# Side-chain swaps in a minibinder against a peptidase M15C domain

The target is a peptidase M15C domain-containing protein from Bacteroidota.

Target sequence: MNTNPINTSAAFSGNAQRLLYGRYGDPRTQGWENKWMTRWEIRKEFSWFPAAAIYIHKDFKPKLTAAFHELEAKGLHHEIKSFDGAFNIRYVRGSNSALSVHSWGAAIDMNAPENPLGTAGKWSQAFLETMLVNGIFCGQNWVGRKDPMHFALVNG

Starting minibinder sequence: MEDPLDFLLEAAEKVARGKMSRRAFRELLYKTVGENPDVLSLEEGRELLRRVLAAFREEVEARR

Folding the sequences together gives this model.
């Protein structure tokens, strides 16, 4: 195995990855998950959510909480049909080196069956605007290849 | 240093005048907010962004 500084730097080469690394460090290090991750029993707070609990970054939870309350107030929460993943230390698709933002627990996937990678996506703009004002970015609004299931603490 | 939210408000006015598409505005919004994460760090910044989005939505509805 070759672990040199260039490979480590490549893992954080995207703008989103650089922000997450600078703020939280490398999620692959010993003890990182204990410091930064939380298991959130989300359905106790939002009975309509498709999963009983999710494992996400501690700083992501309060933003999702605020966003989900606002979605409820607007009736937009009905758009959420499935929870399809969150924390997963892995490379971005097509890369041997760049970490997915899911590696920091800083992204969740919702409605993957309706919103596959590379499609235009089906979220209403009101839904996406509600998420954005609460600090949450969706891959439906990306310029290039879209990932409409993907919601993250950073734009990436 | 230019204020990112003033920039976005100006862009919303361009949409109203037909000088920018709604799709182009949404892409610019994501790019600008994503590159300036501090815009959402204070309630004041979040409130200004809500006003930008409300202005944009109001302009779109007025053109129906």
């Amino acid at each position: 195995m070759n672990t040199n500084p260039i490979n480590t730097s490549a893992a954080f080469s995207g703008n989103a990855q650089r922000l997450l690394y600078g703020r939280y460090g490398d999620p692959r290090t010993q003890g990182w998950e204990n410091k930064w991750m939380t298991r959130w029993e989300i359905r106790k707070e939002f009975s309509w959510f498709p999963a009983a609990a999710i494992y996400i970054h501690k700083d992501f939870k309060p933003k999702l909480t605020a966003a989900f309350h606002e979605l409820e107030a607007k009736g937009l929460h009905h758009e959420i049909k499935s929870f399809d993943g969150a924390f997963n230390i892995r490379y971005v698709r097509g890369s041997n080196s760049a970490l997915s933002v899911h590696s920091w627990g800083a992204a969740i996937d919702m409605n993957a069956p309706e919103n596959p990678l590379g499609t235009a996506g089906k979220w209403s703009q009101a839904f996406l605007e509600t998420m954005l004002v609460n600090g949450i970015f969706c891959g439906q609004n990306w310029v290039g290849r879209k990932d409409p299931m993907h919601f993250a603490l950073v734009n990436g | 240093m230019e204020d990112p939210l003033d920039f976005l408000l100006e862009a919303a006015e361009k949409v109203a005048r037909g000088k920018m598409s709604r799709r182009a505005f949404r892409e610019l919004l994501y790019k600008t907010v994503g590159e300036n994460p501090d815009v959402l760090s204070l309630e004041e910044g979040r409130e200004l962004l809500r006003r930008v989005l409300a202005a944009f939505r109001e302009e779109v509805e007025a053109r129906r």

Every structure and binding outcome described here is a computational prediction, not a measurement.

## Round 1: R23I

If R23I is tested, it is predicted to come out about level with the starting design. Arg23, on binder helix 2, lies near the like charge of target Lys146. Ile23 removes that pairing and rests against target Gln125, while binder Leu40 gains contact with target Phe137. These changes bring no clear advantage, so the starting sequence remains the working design.

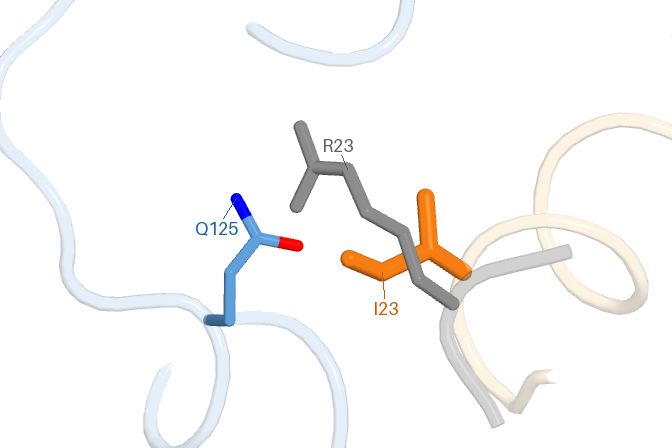
R23I beside target Gln125, with the old binder laid onto the new pose, the old side chain gray, the new one orange and target residues blue. In every panel, a dashed line is a polar contact in that particular model; the text counts only contacts that most of the models share.

## Round 2: R17E+Y30R

The predicted effect of R17E+Y30R on binding is strongly detrimental. Binder Arg17, on helix 1, has no lasting target contact, but Tyr30, on helix 2, lies against target Leu132, Phe137, Cys138 and Asn141 and hydrogen-bonds to the Cys138 backbone. The variant cannot be placed reliably on the target. Loss of the aromatic ring is the likelier cause, although the pair does not isolate it. Neither swap is kept.

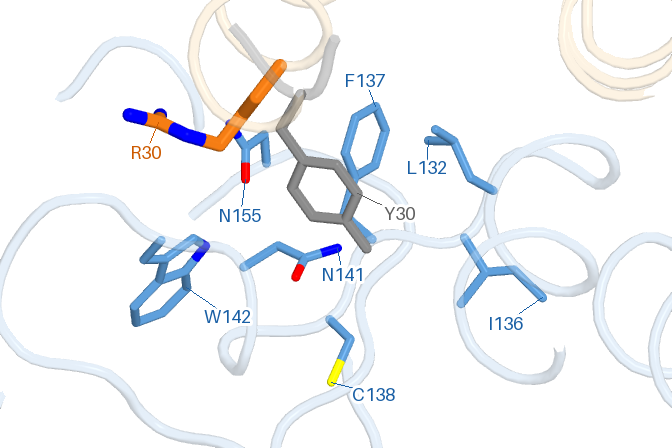
Y30R laid onto the earlier design's pose, with target residues including Leu132, Phe137, Cys138 and Asn141.

## Round 3: V33R+L53G

Consider V33R+L53G. Relative to the working design, predicted affinity is greatly lowered. Binder Val33, on helix 2, touches target Phe137, and binder Leu53, on helix 4, touches target Glu129. After the swaps, no dependable binding mode emerges. Arginine brings charge to a nonpolar contact, while glycine removes a side chain and tends to destabilize helices. Either could be responsible, and both are discarded.

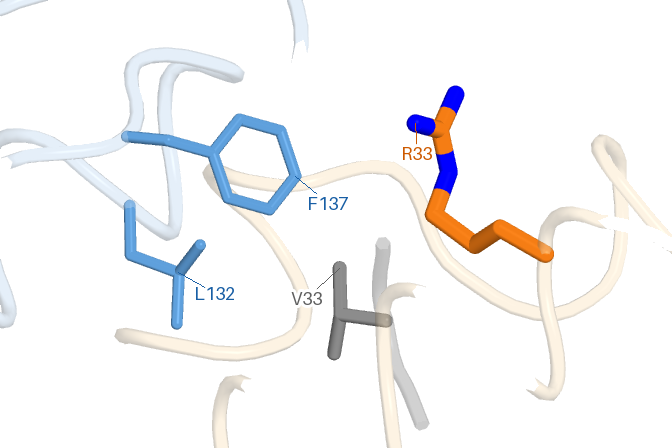
V33R laid onto the earlier design's pose, beside target Leu132 and Phe137.

## Round 4: L40F

Due to L40F, the modelled interaction is reinforced. Leu40, on binder helix 3, only grazes target Leu132, Val133 and Gly135, and Phe40 makes no consistent target contact at all. Elsewhere, binder Arg46 now meets target Asn134. The ring's own contacts do not explain the gain, which may come indirectly from how the binder's helices settle together. L40F joins the working design.

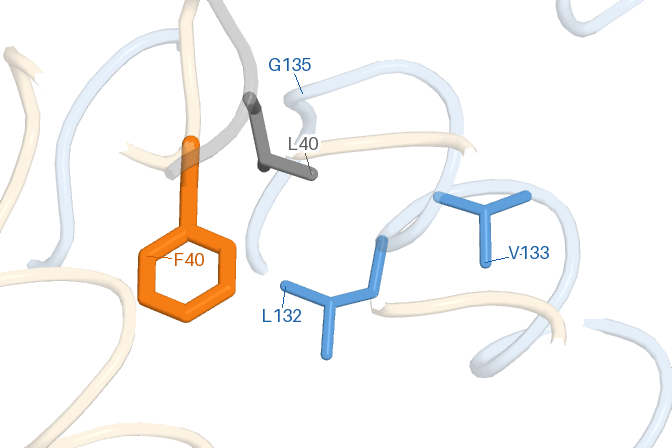
L40F with target Leu132, Val133 and Gly135.

## Round 5: L29F+Y30W

If L29F+Y30W is tested, it is expected to fall far behind the working design. Binder Leu29 and Tyr30 both press against target Leu132, and the tyrosine also hydrogen-bonds to the backbone of target Cys138. With both side chains enlarged, the binder's placement becomes uncertain. Crowding or loss of the hydroxyl could account for this, and the pair is dropped.

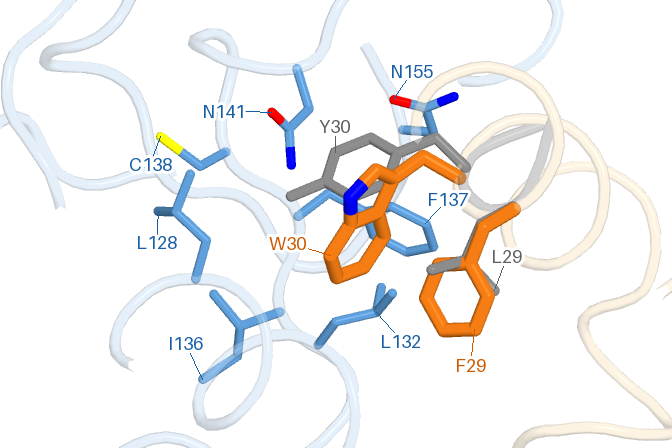
L29F+Y30W laid onto the earlier design's pose, with target residues including Leu128, Leu132, Phe137 and Cys138.

## Round 6: L29N

The computed effect of L29N on binding is severely detrimental. Binder Leu29 makes a hydrophobic contact with target Leu132, whereas the Asn29 variant finds no convincing position on the target. This single swap shows that position 29 matters in its own right. A polar amide is costly to bury without hydrogen-bond partners, which probably makes it a poor neighbor for the target's leucine. Leu29 stays.

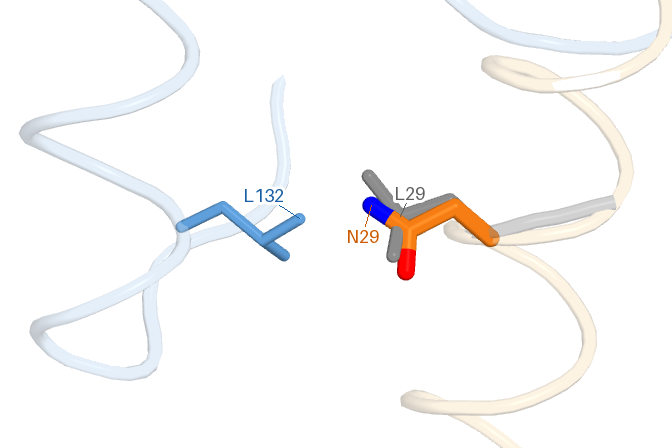
L29N beside target Leu132.

## Round 7: R26L+L53Y

Consider R26L+L53Y. Predicted affinity is raised relative to the working design. On binder helix 2, Arg26 hydrogen-bonds to target Gln125, while its replacement, Leu26, leans on target Asn141. On helix 4, Leu53 contacts only target Glu129, but Tyr53 spreads across target Gln125, Leu128, Glu129 and Leu132 and hydrogen-bonds to Gln125 and Asn141.

Binder Tyr30 also gains a hydrogen bond to target Asn141 and a contact with Trp142, and binder Arg46 bonds to the backbone of target Val133. Tyrosine seems suited to position 53 because its ring covers nonpolar surface while its hydroxyl can reach amides. The credit nevertheless belongs to the pair, and both swaps are carried forward.

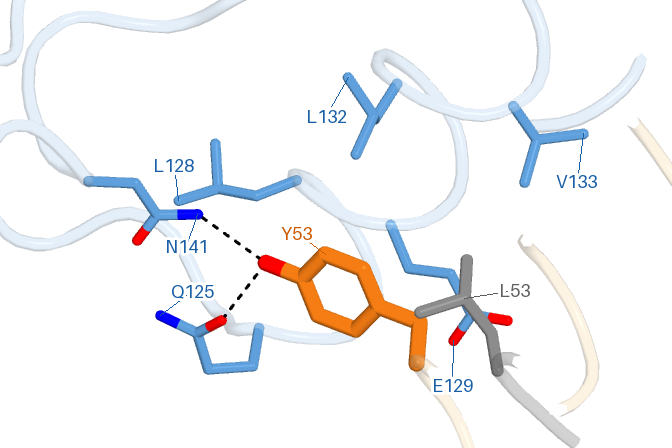
L53Y among target Gln125, Leu128, Glu129, Leu132, Val133 and Asn141.

## Round 8: R50E+Y53L

Due to R50E+Y53L, the predicted interaction is badly undermined. Binder Glu50 touches target Val133 as Arg50 does, but Leu53 retains only the contact with target Glu129 and lacks the tyrosine's hydrogen bonds. The binder shifts, and its Leu26 leaves target Asn141. Losing the tyrosine plausibly explains much of this, although Glu50 may also repel target Glu70, the salt-bridge partner of Arg50 in the starting design. The working design is unchanged.

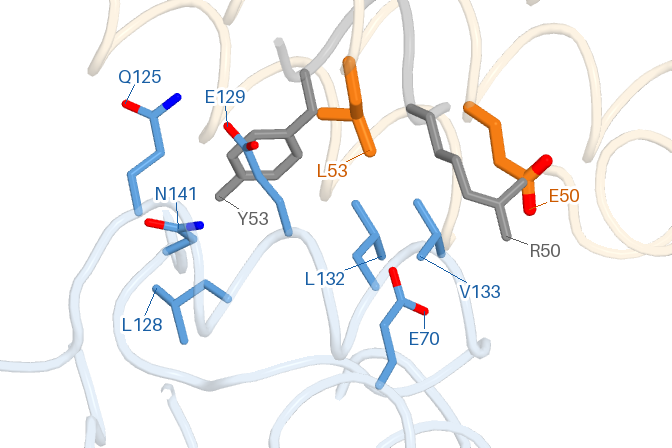
R50E+Y53L with target residues including Glu70, Gln125, Glu129, Val133 and Asn141.

## Round 9: Y53F+R57N

If Y53F+R57N is tested, it is predicted to trail the working design by a wide margin. Binder Phe53 lies against target Glu129, Leu132 and Val133, but has no hydroxyl to bond with Gln125 and Asn141. Binder Arg57, on helix 4, forms a salt bridge with target Glu129, which the shorter, neutral Asn57 scarcely reaches. The binder again shifts. Either polar loss could matter, and neither swap is retained.

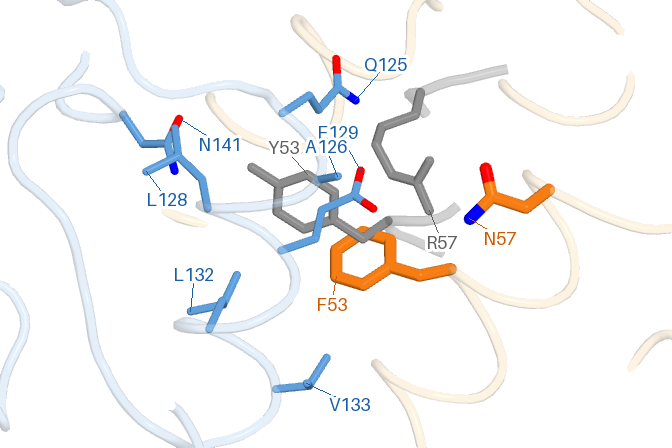
Y53F+R57N with target residues including Gln125, Glu129, Leu132 and Asn141.

## Round 10: V33L

The effect of V33L on modelled binding is strongly unfavorable. Binder Leu33 keeps valine's contact with target Phe137 and adds Leu132, yet binder Arg46 loses its hydrogen bonds to target Asn134 and the Val133 backbone. The longer side chain may disturb the surrounding fit, though the contacts alone do not explain so large a penalty. Val33 is kept.

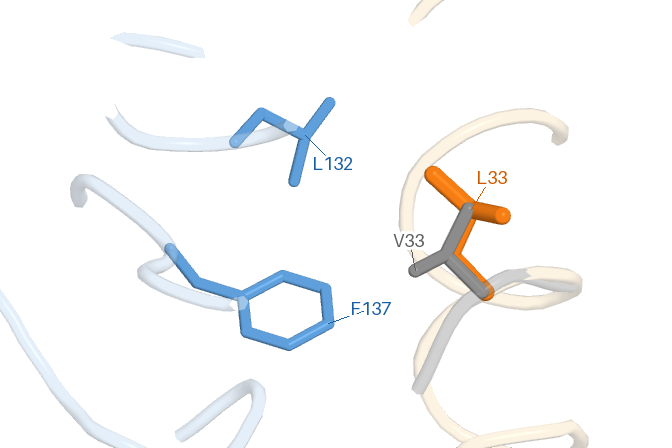
V33L beside target Leu132 and Phe137.

## Round 11: E35R+L49Q

Consider E35R+L49Q. Expected affinity drops far below that of the working design. Binder Glu35, on helix 2, has no regular partner on the target, whereas Leu49, on helix 4, sits against target Val133. The variant has no well-defined bound arrangement. Placing polar glutamine at a hydrophobic contact is the more direct explanation, but the charge reversal cannot be excluded. Both swaps are set aside.

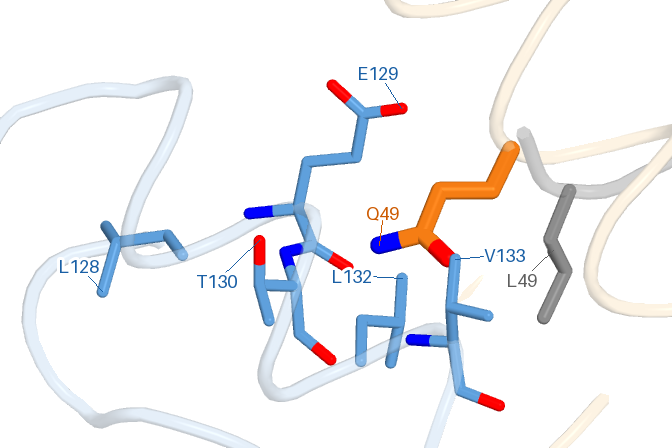
L49Q laid onto the earlier design's pose, with target residues including Glu129, Leu132 and Val133.

## Round 12: L29Q+R46F

With L29Q+R46F, the computed interaction is greatly weakened. In the working design, binder Leu29 covers target Leu132, and binder Arg46, on helix 4, hydrogen-bonds to target Asn134 and the Val133 backbone. No trustworthy complex emerges for the variant. A phenylalanine side chain cannot make those bonds, and glutamine resembles the asparagine of round 6, so the swap at position 29 might suffice to explain the result. The pair is rejected.

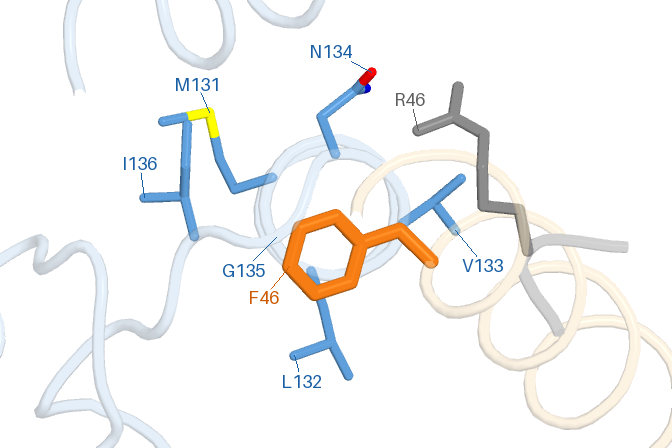
R46F laid onto the earlier design's pose, with target residues including Leu132, Val133 and Asn134.

## Round 13: R46K+A55V

If R46K+A55V is tested, it is expected to come out ahead of the working design. Binder Lys46 stays against target Val133 but gives up arginine's hydrogen bonds, and binder Arg57 loses contact with target Gln125. Position 55, on binder helix 4, makes no sustained target contact as either alanine or valine. The contacts do not explain the gain, but they suggest that the Arg46 hydrogen bonds are dispensable. Both swaps enter the working design.

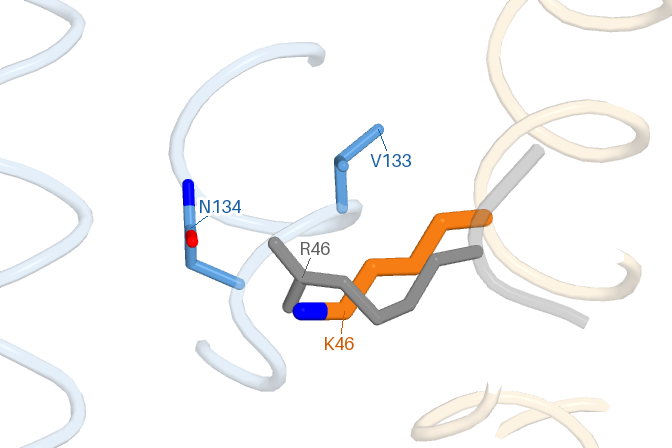
R46K beside target Val133 and Asn134.

## Round 14: L29I+Y53R

The predicted effect of L29I+Y53R on binding is highly detrimental. Binder Ile29 still touches target Leu132, but the binder adopts a different pose. Its Arg53 leaves the tyrosine's site, forming a salt bridge with target Glu70 and hydrogen bonds to Asn134 and the Val133 backbone. These new bonds apparently fail to replace the tyrosine's fit, although isoleucine may share the blame. Neither swap is adopted.

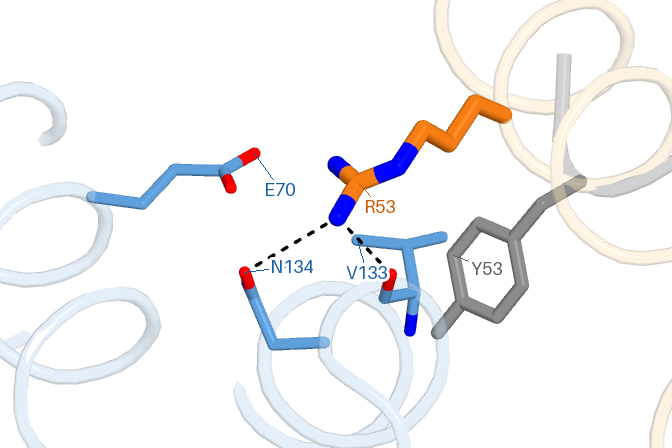
Y53R with target Glu70, Val133 and Asn134, the old binder laid onto the new pose.

## Round 15: Y30R

Consider Y30R alone. Relative to the working design, predicted affinity is sharply lowered. Binder Tyr30 nestles among target Leu132, Phe137, Asn141, Trp142 and Asn155, hydrogen-bonding to Asn141 and the Cys138 backbone. With arginine, the binder has no reliable placement, so the harm seen in round 2 can arise without R17E. A flexible, charged chain presumably cannot reproduce the ring's packing and bonding geometry. Tyr30 stays.

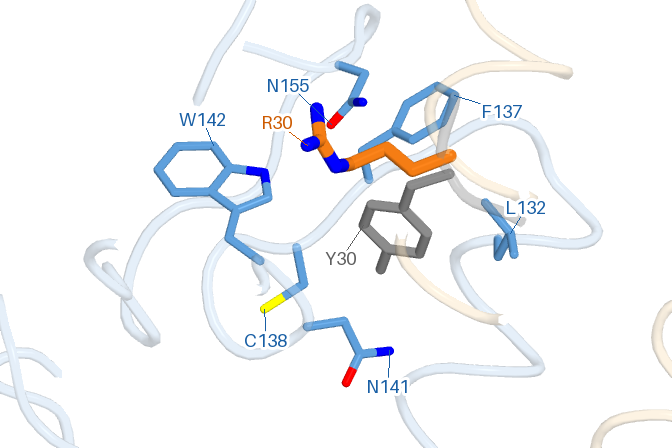
Y30R laid onto the earlier design's pose, among target Leu132, Phe137, Cys138, Asn141, Trp142 and Asn155.

## Round 16: E27Y+L29T

Due to E27Y+L29T, the modelled interaction is severely undermined. On binder helix 2, Glu27 rests on target Val143 and Leu29 on target Leu132. The variant's position on the target is unresolved. Threonine is smaller and more polar than leucine, so the result agrees with the other polar swaps at position 29, though Tyr27 may contribute. The pair is not kept.

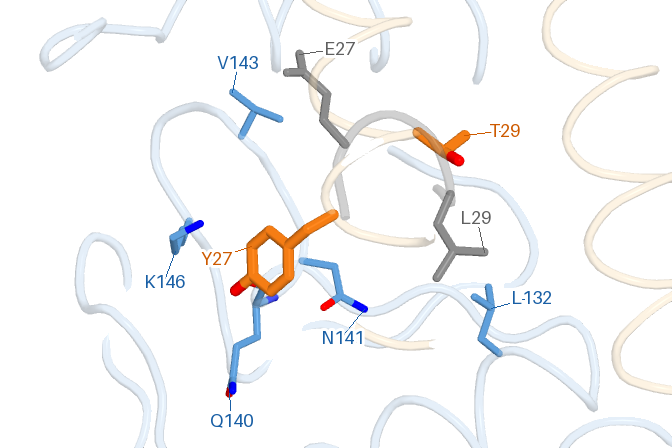
E27Y+L29T with target Leu132, Gln140, Asn141, Val143 and Lys146.

## What the target wants from a binder

The best design carries R26L+L40F+R46K+L53Y+A55V. It is predicted to bind far better than the starting design, and its interface is modelled with confidence.

Final sequence: MEDPLDFLLEAAEKVARGKMSRRAFLELLYKTVGENPDVFSLEEGKELLRRVYAVFREEVEARR

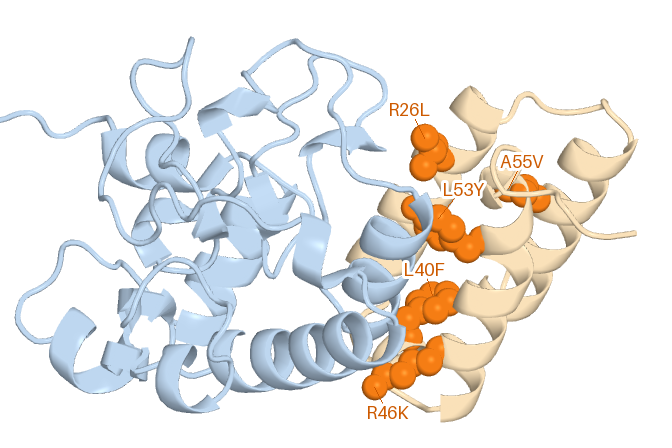
The final complex, with the target pale blue, the binder pale orange and side chains that differ from the start as orange spheres.

The predictions favor a binder whose helices 2 and 4 cover the hydrophobic patch of target Leu132, Val133 and Phe137. Binder Leu29, Val33 and Leu49 supply nonpolar packing, while Tyr30 and Tyr53 combine aromatic surface with hydrogen bonds. Both tyrosines bond to target Asn141, with the first also reaching the target's Cys138 backbone and the second its Gln125.

Around this core, binder Arg57 pairs with target Glu129, binder Leu26 meets target Asn141, and binder Lys46 and Arg50 lie against target Val133. Binder Phe40 and Val55 belong to the favored design without steadily touching the target.

The predictions argue against a polar residue at binder position 29, arginine at 30 and even the modest enlargement of Val33 to leucine. Less directly, since the evidence comes from paired swaps, they also discourage extra bulk at 29 and 30, a polar residue at 49 and replacement of Tyr53. What they favor is closely fitted nonpolar packing, held by tyrosines whose hydroxyls have partners on the target.